Client: An arginine on a strand of my target, the ATP synthase epsilon chain from Hyphomicrobiales, faces my nanobody's CDR3.

The target reads: MAEGIKLEIVSPEKLVLSEDVRSVTVPGAEGYFTVLGDHAPMMSTLRPGFVTIVGLDGRSDHFYVRSGFADVSNAGITILAEAASSLADFDRAGIVAELEKARADLAGIEDHEQRNFVQDVINGLSNLMVEAENLNQSHVH

The starting nanobody reads: EVQLVESGGGVVQPGGSLRLSCVASRIIGGGIDMAWYRQTPGNQRDWLATIPIMGTTVYADSVKGRFTVSRDNAKNTVYLQMNSLRPEDTALYYCRDLSGDYWGQGTLVTVSS

In silico complex, binder last:
């Protein structure tokens, strides 16, 4: 039985989203993973990237998250995000600034694990920019 | 405006197979979120599958295991492979651009006994 799972996305200031969905894909510590209805319980920290949602009606939504935690249970999935914003609230200039900072930070990092983390941030922000451009082009008449 | 053109519909016997295509006029980057729906007269459109730009393709229970979605980003095309077709699969099949909320014109599939 896979009628959906309960998804909540919570930030320090508010409940960002609470709804039933078909799937959620999150940027976990070990890479992106997808939660469907009968997913085994798990917990994961989040790296910067997209949370991608497919709703019960088949529509999709994308949320940028910088960091946080995903808690998967039989009841659903809760995403505790330090910062979460919908693609509609996308701030291009802010993301460009973060990309520049991340690239500068990478130049000074020697530790392999820390370098991989910063590279994941860069990749996530780059993909966010591409996604935003695709959505903007889709709305042009 | 994004234009979506479905093709590949036709008449097939129960147990047969068909492959539908959906060509989008405009895709930038790694593609767009796409979905397949179908509709019978007098009913709402039923969701079949969603292939998001990021993540796993998701299928409705009624078609899981029989239908498969694939994507060819170089051709701006999404496919719906339909196997083990049944008379209740007779419908007008639509693709949908979820990014801009555009629909194609539909392609008719008839499964006749």
């Amino acid at each position: 039985m896979a009628e959906g799972i309960k998804l909540e996305i919570v930030s320090p200031e508010k409940l960002v989203l609470s709804e039933d969905v078909r799937s959620v894909t999150v940027p976990g510590a070990e890479g992106y993973f997808t939660v469907l209805g009968d997913h085994a319980p798990m917990m994961s920290t989040l790296r910067p990237g997209f949370v991608t949602i497919v709703g019960l009606d088949g529509r999709s939504d994308h949320f940028y998250v910088r960091s946080g935690f995903a808690d998967v249970s039989n009841a659903g999935i809760t995403i505790l995000a330090e910062a979460a914003s919908s693609l509609a609230d996308f701030d291009r200039a802010g993301i460009v600034a973060e990309l520049e900072k991340a690239r500068a930070d990478l130049a000074g990092i020697e530790d392999h694990e820390q370098r991989n983390f910063v590279q994941d941030v860069i990749n996530g922000l780059s993909n966010l920019m591409v996604e935003a451009e695709n959505l903007n082009q889709s709305h042009v008449h | 405006e994004v234009q979506l053109v479905e093709s590949g519909g036709g008449v097939v016997q129960p147990g047969g197979s068909l492959r539908l295509s959906c060509v989008a006029s405009r895709i930038i980057g790694g593609g767009i979120d796409m979905a397949w729906y179908r509709q019978t007269p007098g009913n709402q459109r039923d969701w079949l599958a969603t292939i998001p730009i990021m993540g796993t393709t998701v299928y409705a229970d009624s078609v899981k295991g029989r239908f498969t979605v694939s994507r060819d980003n170089a051709k701006n095309t999404v496919y719906l492979q339909m196997n083990s077709l049944r008379p209740e699969d007779t419908a007008l099949y639509y693709c949908r651009d979820l990014s801009g909320d555009y629909w194609g014109q539909g392609t008719l599939v008839t499964v006749s006994s």

Consultant: Every structure and binding effect I describe comes from prediction, with no laboratory measurement behind it. That arginine is the target's R59. Numbering is sequential along each chain, without an antibody scheme, and all substitutions are in the nanobody.

Client: Does R26->G/G30->M/D101->Q undermine what the starting design does well?

Consultant: In CDR1, R26 grazes target Q137 and V140, and G30 grazes target N134; CDR3's D101 forms a salt bridge with target R59. Yes, predicted binding falls sharply. No reliable pose emerges, perhaps because neutral glutamine cannot replace the salt bridge, though three residues change together.

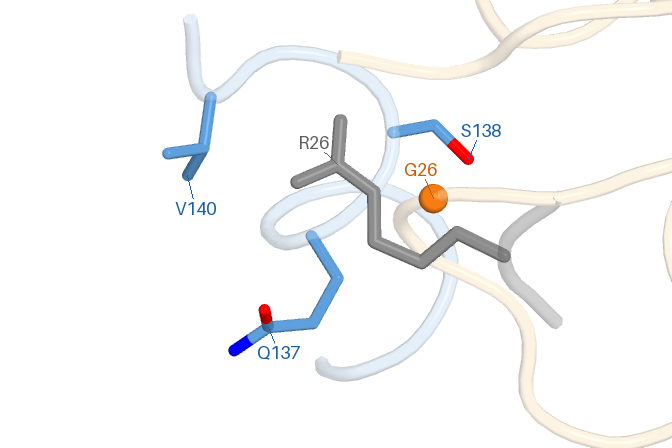
R26->G overlaid on the earlier pose near target Q137, S138 and V140, with the old side chain gray, the new orange and target residues blue. Each close-up shows one of several predicted models, with close polar atoms joined by dashes; the text follows the consensus of the predictions, so the two can differ.

Client: How does D33->Y/A35->N/T50->L stack up?

Consultant: CDR1's D33 hydrogen-bonds to target S60 and H62. A35 brushes target G58, while CDR2's T50 hydrogen-bonds to that glycine's backbone and rests against target V54. The mutant is predicted far behind, with no dependable placement. Added bulk and lost hydrogen bonds could both contribute.

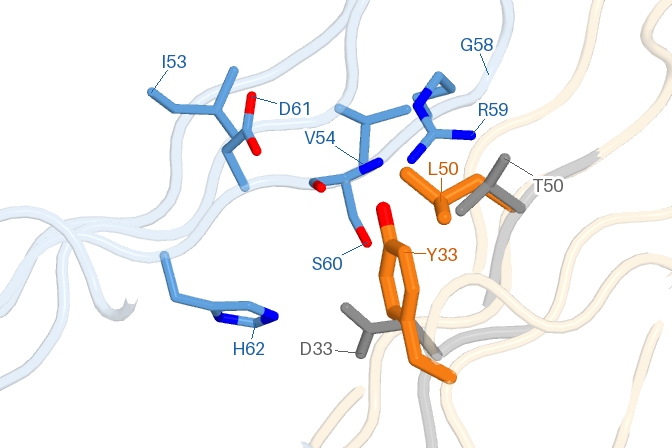
D33->Y and T50->L overlaid on the earlier pose near target V54, G58, S60 and H62.

Client: Assess whether M54->V/D97->S damages predicted binding.

Consultant: CDR2's M54 lies against target Y32 and F50; D97 has no lasting contact. It doesn't; predicted binding is stable. Valine keeps only Y32, and nanobody S99 gains a hydrogen bond to target E131. A smaller hydrophobic residue apparently suffices.

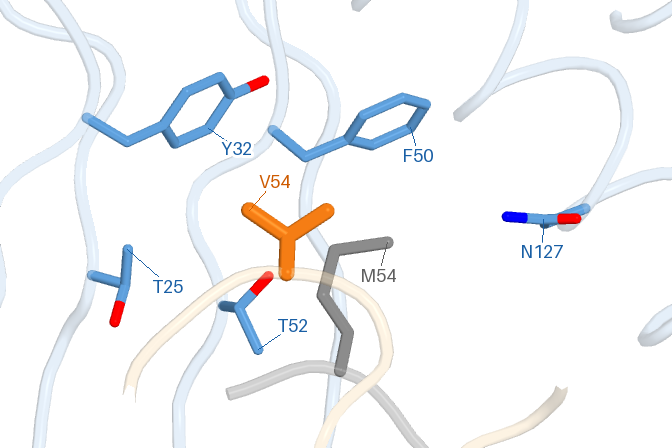
M54->V near target Y32 and F50.

Client: Is the D33->H/I53->K mutant predicted to bind more tightly?

Consultant: D33 bonds to target S60 and H62, while I53 skims target H62, E131 and N134. No, far less tightly in the prediction. No credible complex forms; histidine may be a poor substitute for the carboxylate, but lysine could share the blame.

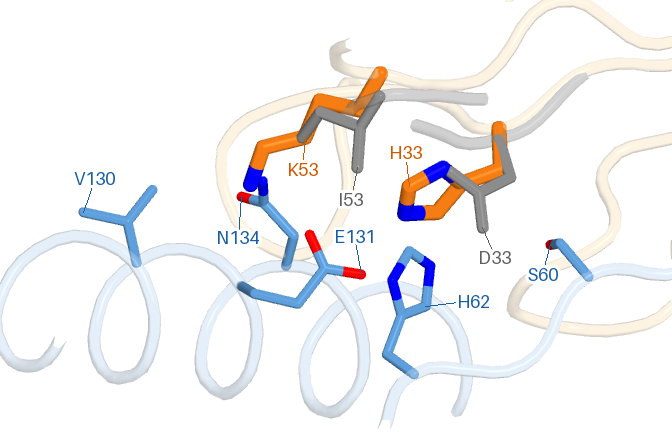
D33->H and I53->K overlaid on the earlier pose near target S60, H62 and E131.

Client: Might I28->G/P52->I make a weaker binder in the prediction?

Consultant: I28 leans on target Q137, and P52 hardly reaches target T52 and V54. Not weaker; predicted stronger, in fact. Glycine gives up its contact, but isoleucine settles against target T52, and nanobody R96 against target R59. Fuller packing on the strands may explain it. Both substitutions carry forward in the best design so far.

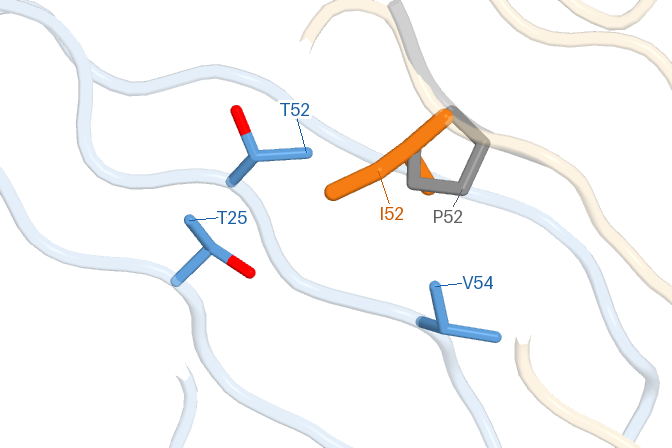
P52->I near target T25, T52 and V54, with the old binder overlaid on the new pose.

Client: Does G30->F/D33->N/A35->G undermine that design?

Consultant: G30 has no regular partner, D33 bonds to target S60 and H62, and A35 brushes target G58. Yes, severely, by prediction. The pose becomes uncertain. Asparagine keeps aspartate's shape without its charge, hinting that charge matters, though the other substitutions cloud this.

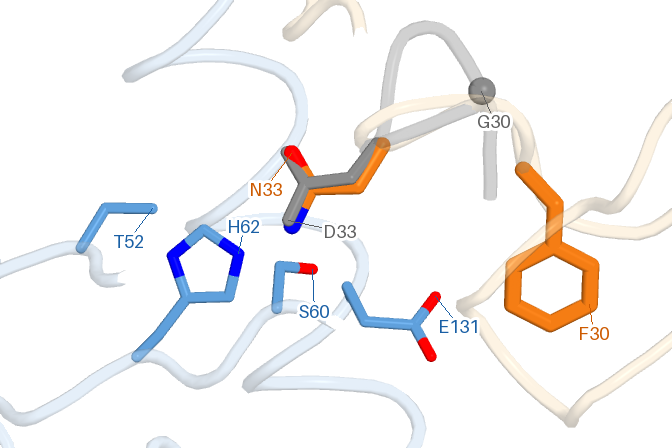
D33->N and G30->F overlaid on the earlier pose near target S60, H62 and E131.

Client: How does G31->S/T50->G/G55->K compare?

Consultant: Neither glycine holds a contact, whereas T50 engages target V54 and G58. It is predicted far behind, without a trustworthy pose. Removing threonine's methyl and hydroxyl may be costly, as may restricting the backbone at either glycine.

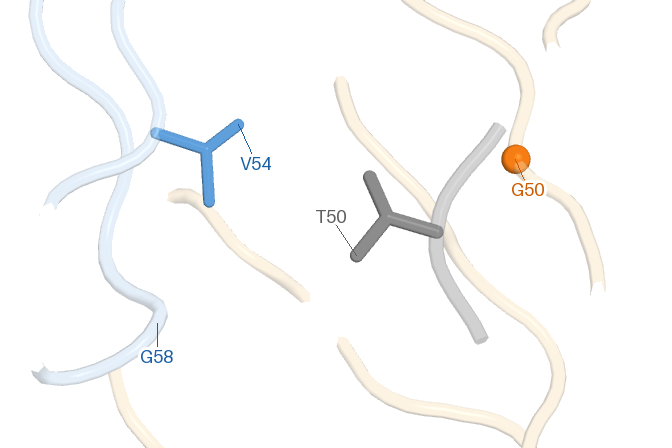
T50->G near target V54 and G58.

Client: Assess whether M54->I/S99->R damages modelled binding.

Consultant: M54 rests on target Y32, and S99 grazes target E131. It doesn't; computed binding holds steady. Isoleucine keeps Y32, and arginine hydrogen-bonds to the backbone of target L135, with no evident net gain.

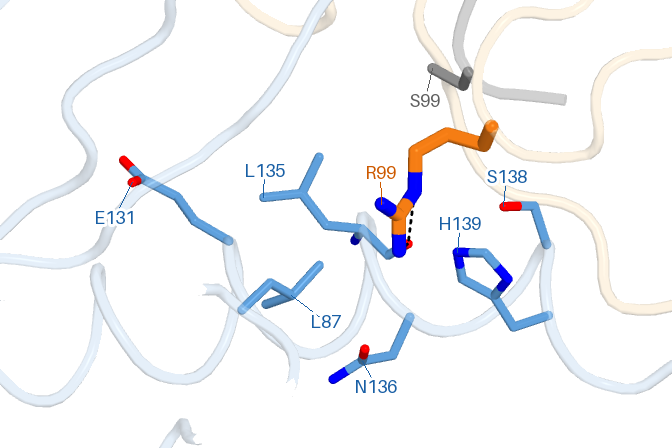
S99->R near target E131, L135 and S138.

Client: Is the D33->E/I53->R/L98->V mutant expected to bind more tightly?

Consultant: D33 bonds to target S60 and H62, I53 skims that histidine, and L98 lies against target R59. No, about as tightly in the prediction. Glutamate keeps both hydrogen bonds, arginine meets target N134 and L135, and valine retains R59. The pose shifts, and nanobody V58 leaves target V54. Preserving the carboxylate probably makes this tolerable.

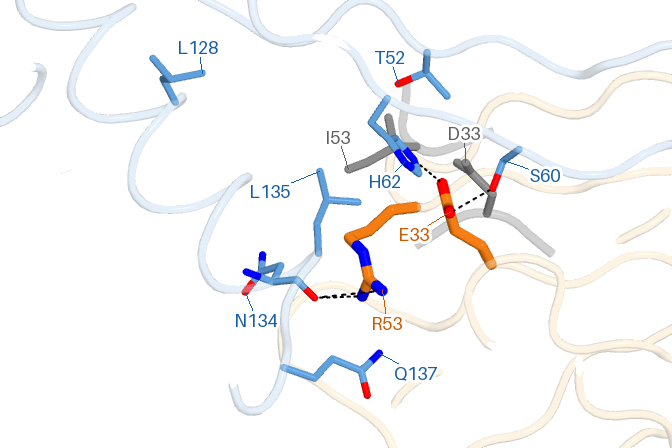
D33->E and I53->R near target S60, H62, N134 and L135.

Client: Might D33->S/T56->S weaken predicted binding?

Consultant: D33 bonds to target S60 and H62; T56 touches and hydrogen-bonds to target T34. Yes, it is predicted much weaker, with no convincing pose. Serine preserves the hydroxyl at 56, so I suspect the missing carboxylate more than the missing methyl.

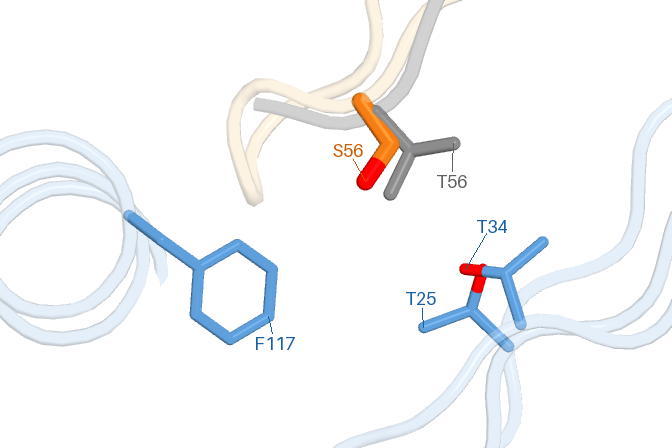
T56->S overlaid on the earlier pose near target T25 and T34.

Client: Does G28->I/I52->P/M54->L undermine the best design so far?

Consultant: G28 has no steady partner, I52 sits against target T52, and M54 against target Y32. Yes, predicted binding declines. The pose shifts: I28 and P52 make only glancing contacts, and leucine meets target L135 instead of Y32. Nanobody Y59 and D61 lose their bonds to target R22, and R96 its packing on target R59. Undoing the earlier gain may suffice to explain this, so leucine's part is unclear.

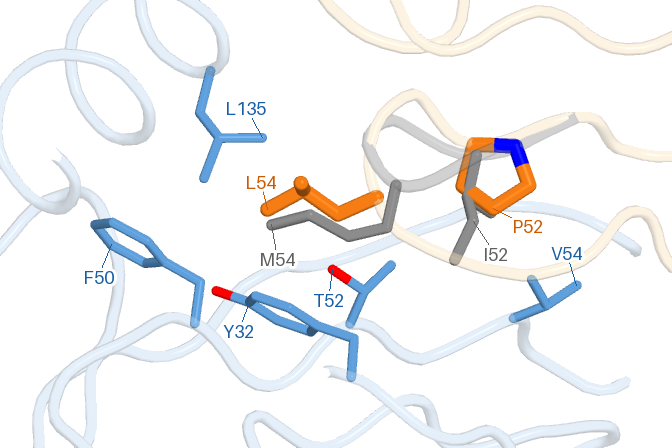
M54->L and I52->P near target Y32, T52 and L135, with the old binder overlaid on the new pose.

Client: How does G31->N/D33->T stack up?

Consultant: G31 lacks a stable contact, while D33 bonds to target S60 and H62. The prediction puts it far behind, with no reliable placement. Threonine is short and neutral, which again points toward a need for the acid.

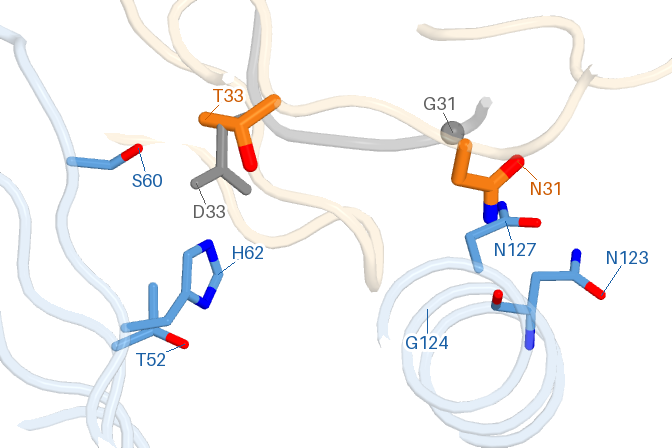
D33->T and G31->N overlaid on the earlier pose near target S60, H62 and N127.

Client: Assess whether M54->I/T57->V/G100->N damages computed binding.

Consultant: M54 lies against target Y32; T57 and G100 have no lasting contacts. It doesn't; predicted binding improves. Isoleucine keeps Y32, valine stays unengaged, and asparagine hydrogen-bonds to the backbone of target S138. In a shifted pose, nanobody W47 gains target V54 and I53 gains target N134. The new bond plausibly helps, but no substitution is isolated. All three carry forward.

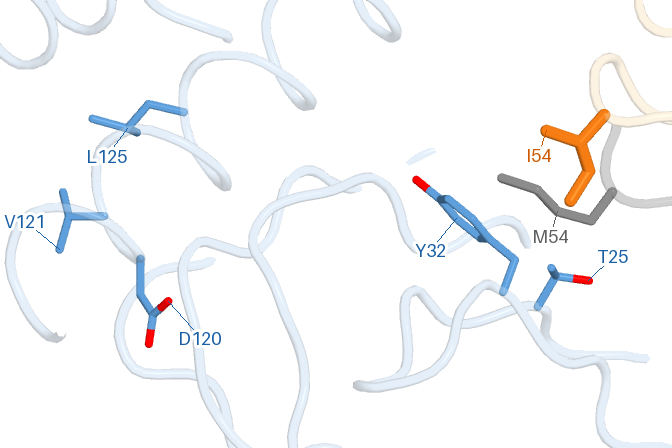
M54->I near target T25 and Y32.

Client: Is the R26->S/V58->W/N100->H mutant predicted to bind more tightly than that?

Consultant: R26 grazes target Q137 and S138, V58 nestles against target S23 and V54, and N100 bonds to target S138. No, far less tightly by prediction, and the pose is unresolved. Tryptophan may crowd the strands, or histidine may forfeit the hydrogen bond.

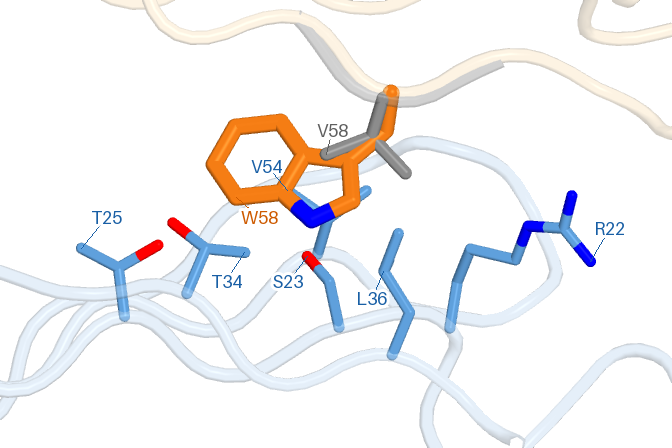
V58->W overlaid on the earlier pose near target R22, S23 and V54.

Client: Is G28->N/S99->L expected to make a weaker binder?

Consultant: G28 has no regular partner; S99 touches and hydrogen-bonds to target S138. Not weaker, just equivalent in the prediction. N28 skims target Q137 and S138, leucine rests on target L135 and S138, and nanobody N100 also packs against S138. Packing may offset the lost bond.

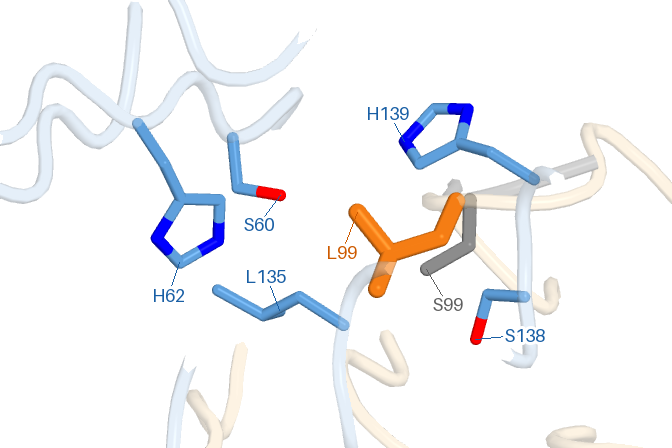
S99->L near target L135 and S138.

Client: Does G28->N/G30->R undermine the best design so far?

Consultant: Neither glycine has a steady contact. No, it is predicted to keep pace. Asparagine stays unengaged, while arginine hydrogen-bonds to target N134 and leans on Q137. Ordering a long side chain may cost what those contacts earn.

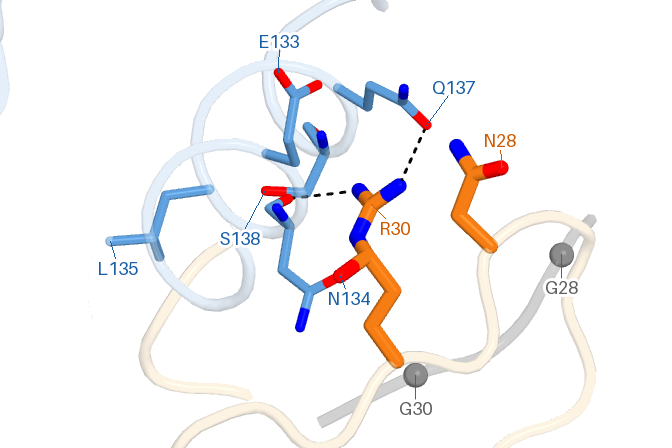
G30->R and G28->N near target N134 and Q137.

Client: How does G28->N/G31->P compare?

Consultant: G28 has no lasting partner, and G31 brushes target N134 and S138. The two designs are predicted roughly level. Asparagine grazes target Q137 and proline N134, so the loop seems to tolerate stiffening here.

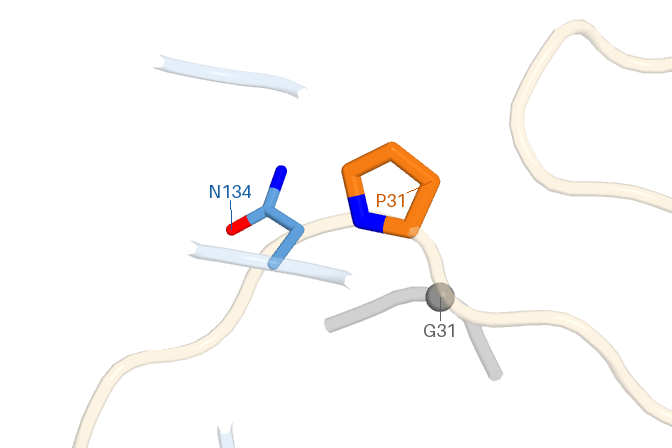
G31->P near target N134.

Client: Which design is best overall?

Consultant: The one carrying I28->G/P52->I/M54->I/T57->V/G100->N. It is predicted to bind far better than the start, with moderate confidence in its interface.

It reads: EVQLVESGGGVVQPGGSLRLSCVASRIGGGGIDMAWYRQTPGNQRDWLATIIIIGTVVYADSVKGRFTVSRDNAKNTVYLQMNSLRPEDTALYYCRDLSNDYWGQGTLVTVSS

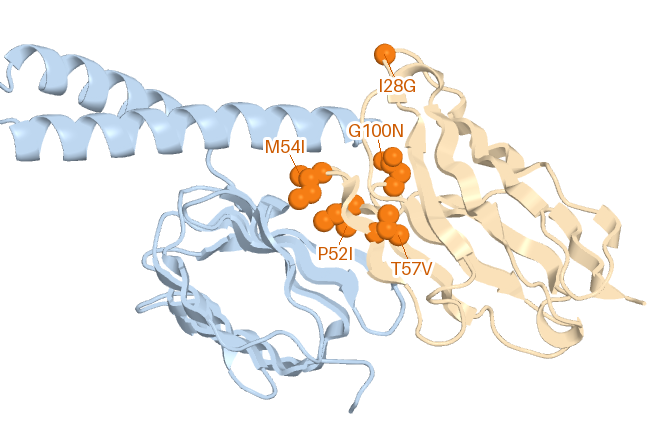
The whole final complex, with the target pale blue, the binder pale orange and side chains that differ from the start as orange spheres.

Client: What does this target want from a binder?

Consultant: The predictions favor an acid at nanobody position 33, facing target S60 and H62. Every other kind of residue tried there accompanies a lost pose, though always alongside other substitutions.

On the target's strands, they favor compact, branched side chains from the nanobody: I52 against T52, isoleucine or valine at 54 against Y32, V58 against V54, T56 against T34, and T50 bonding to G58. Nanobody W47 adds packing, while D61 and D101 pair with target R22 and R59. At the target's helix, the best design uses nanobody I53 against N134 and L135, and polar N100 against the S138 backbone.

Nanobody positions 28, 30 and 99 accept some variety, but extra contacts there bring no predicted gain. The predictions discourage losing the acid at 33 and, more tentatively, replacing T50, neutralizing D101, restoring P52 or putting a bulky ring at 58.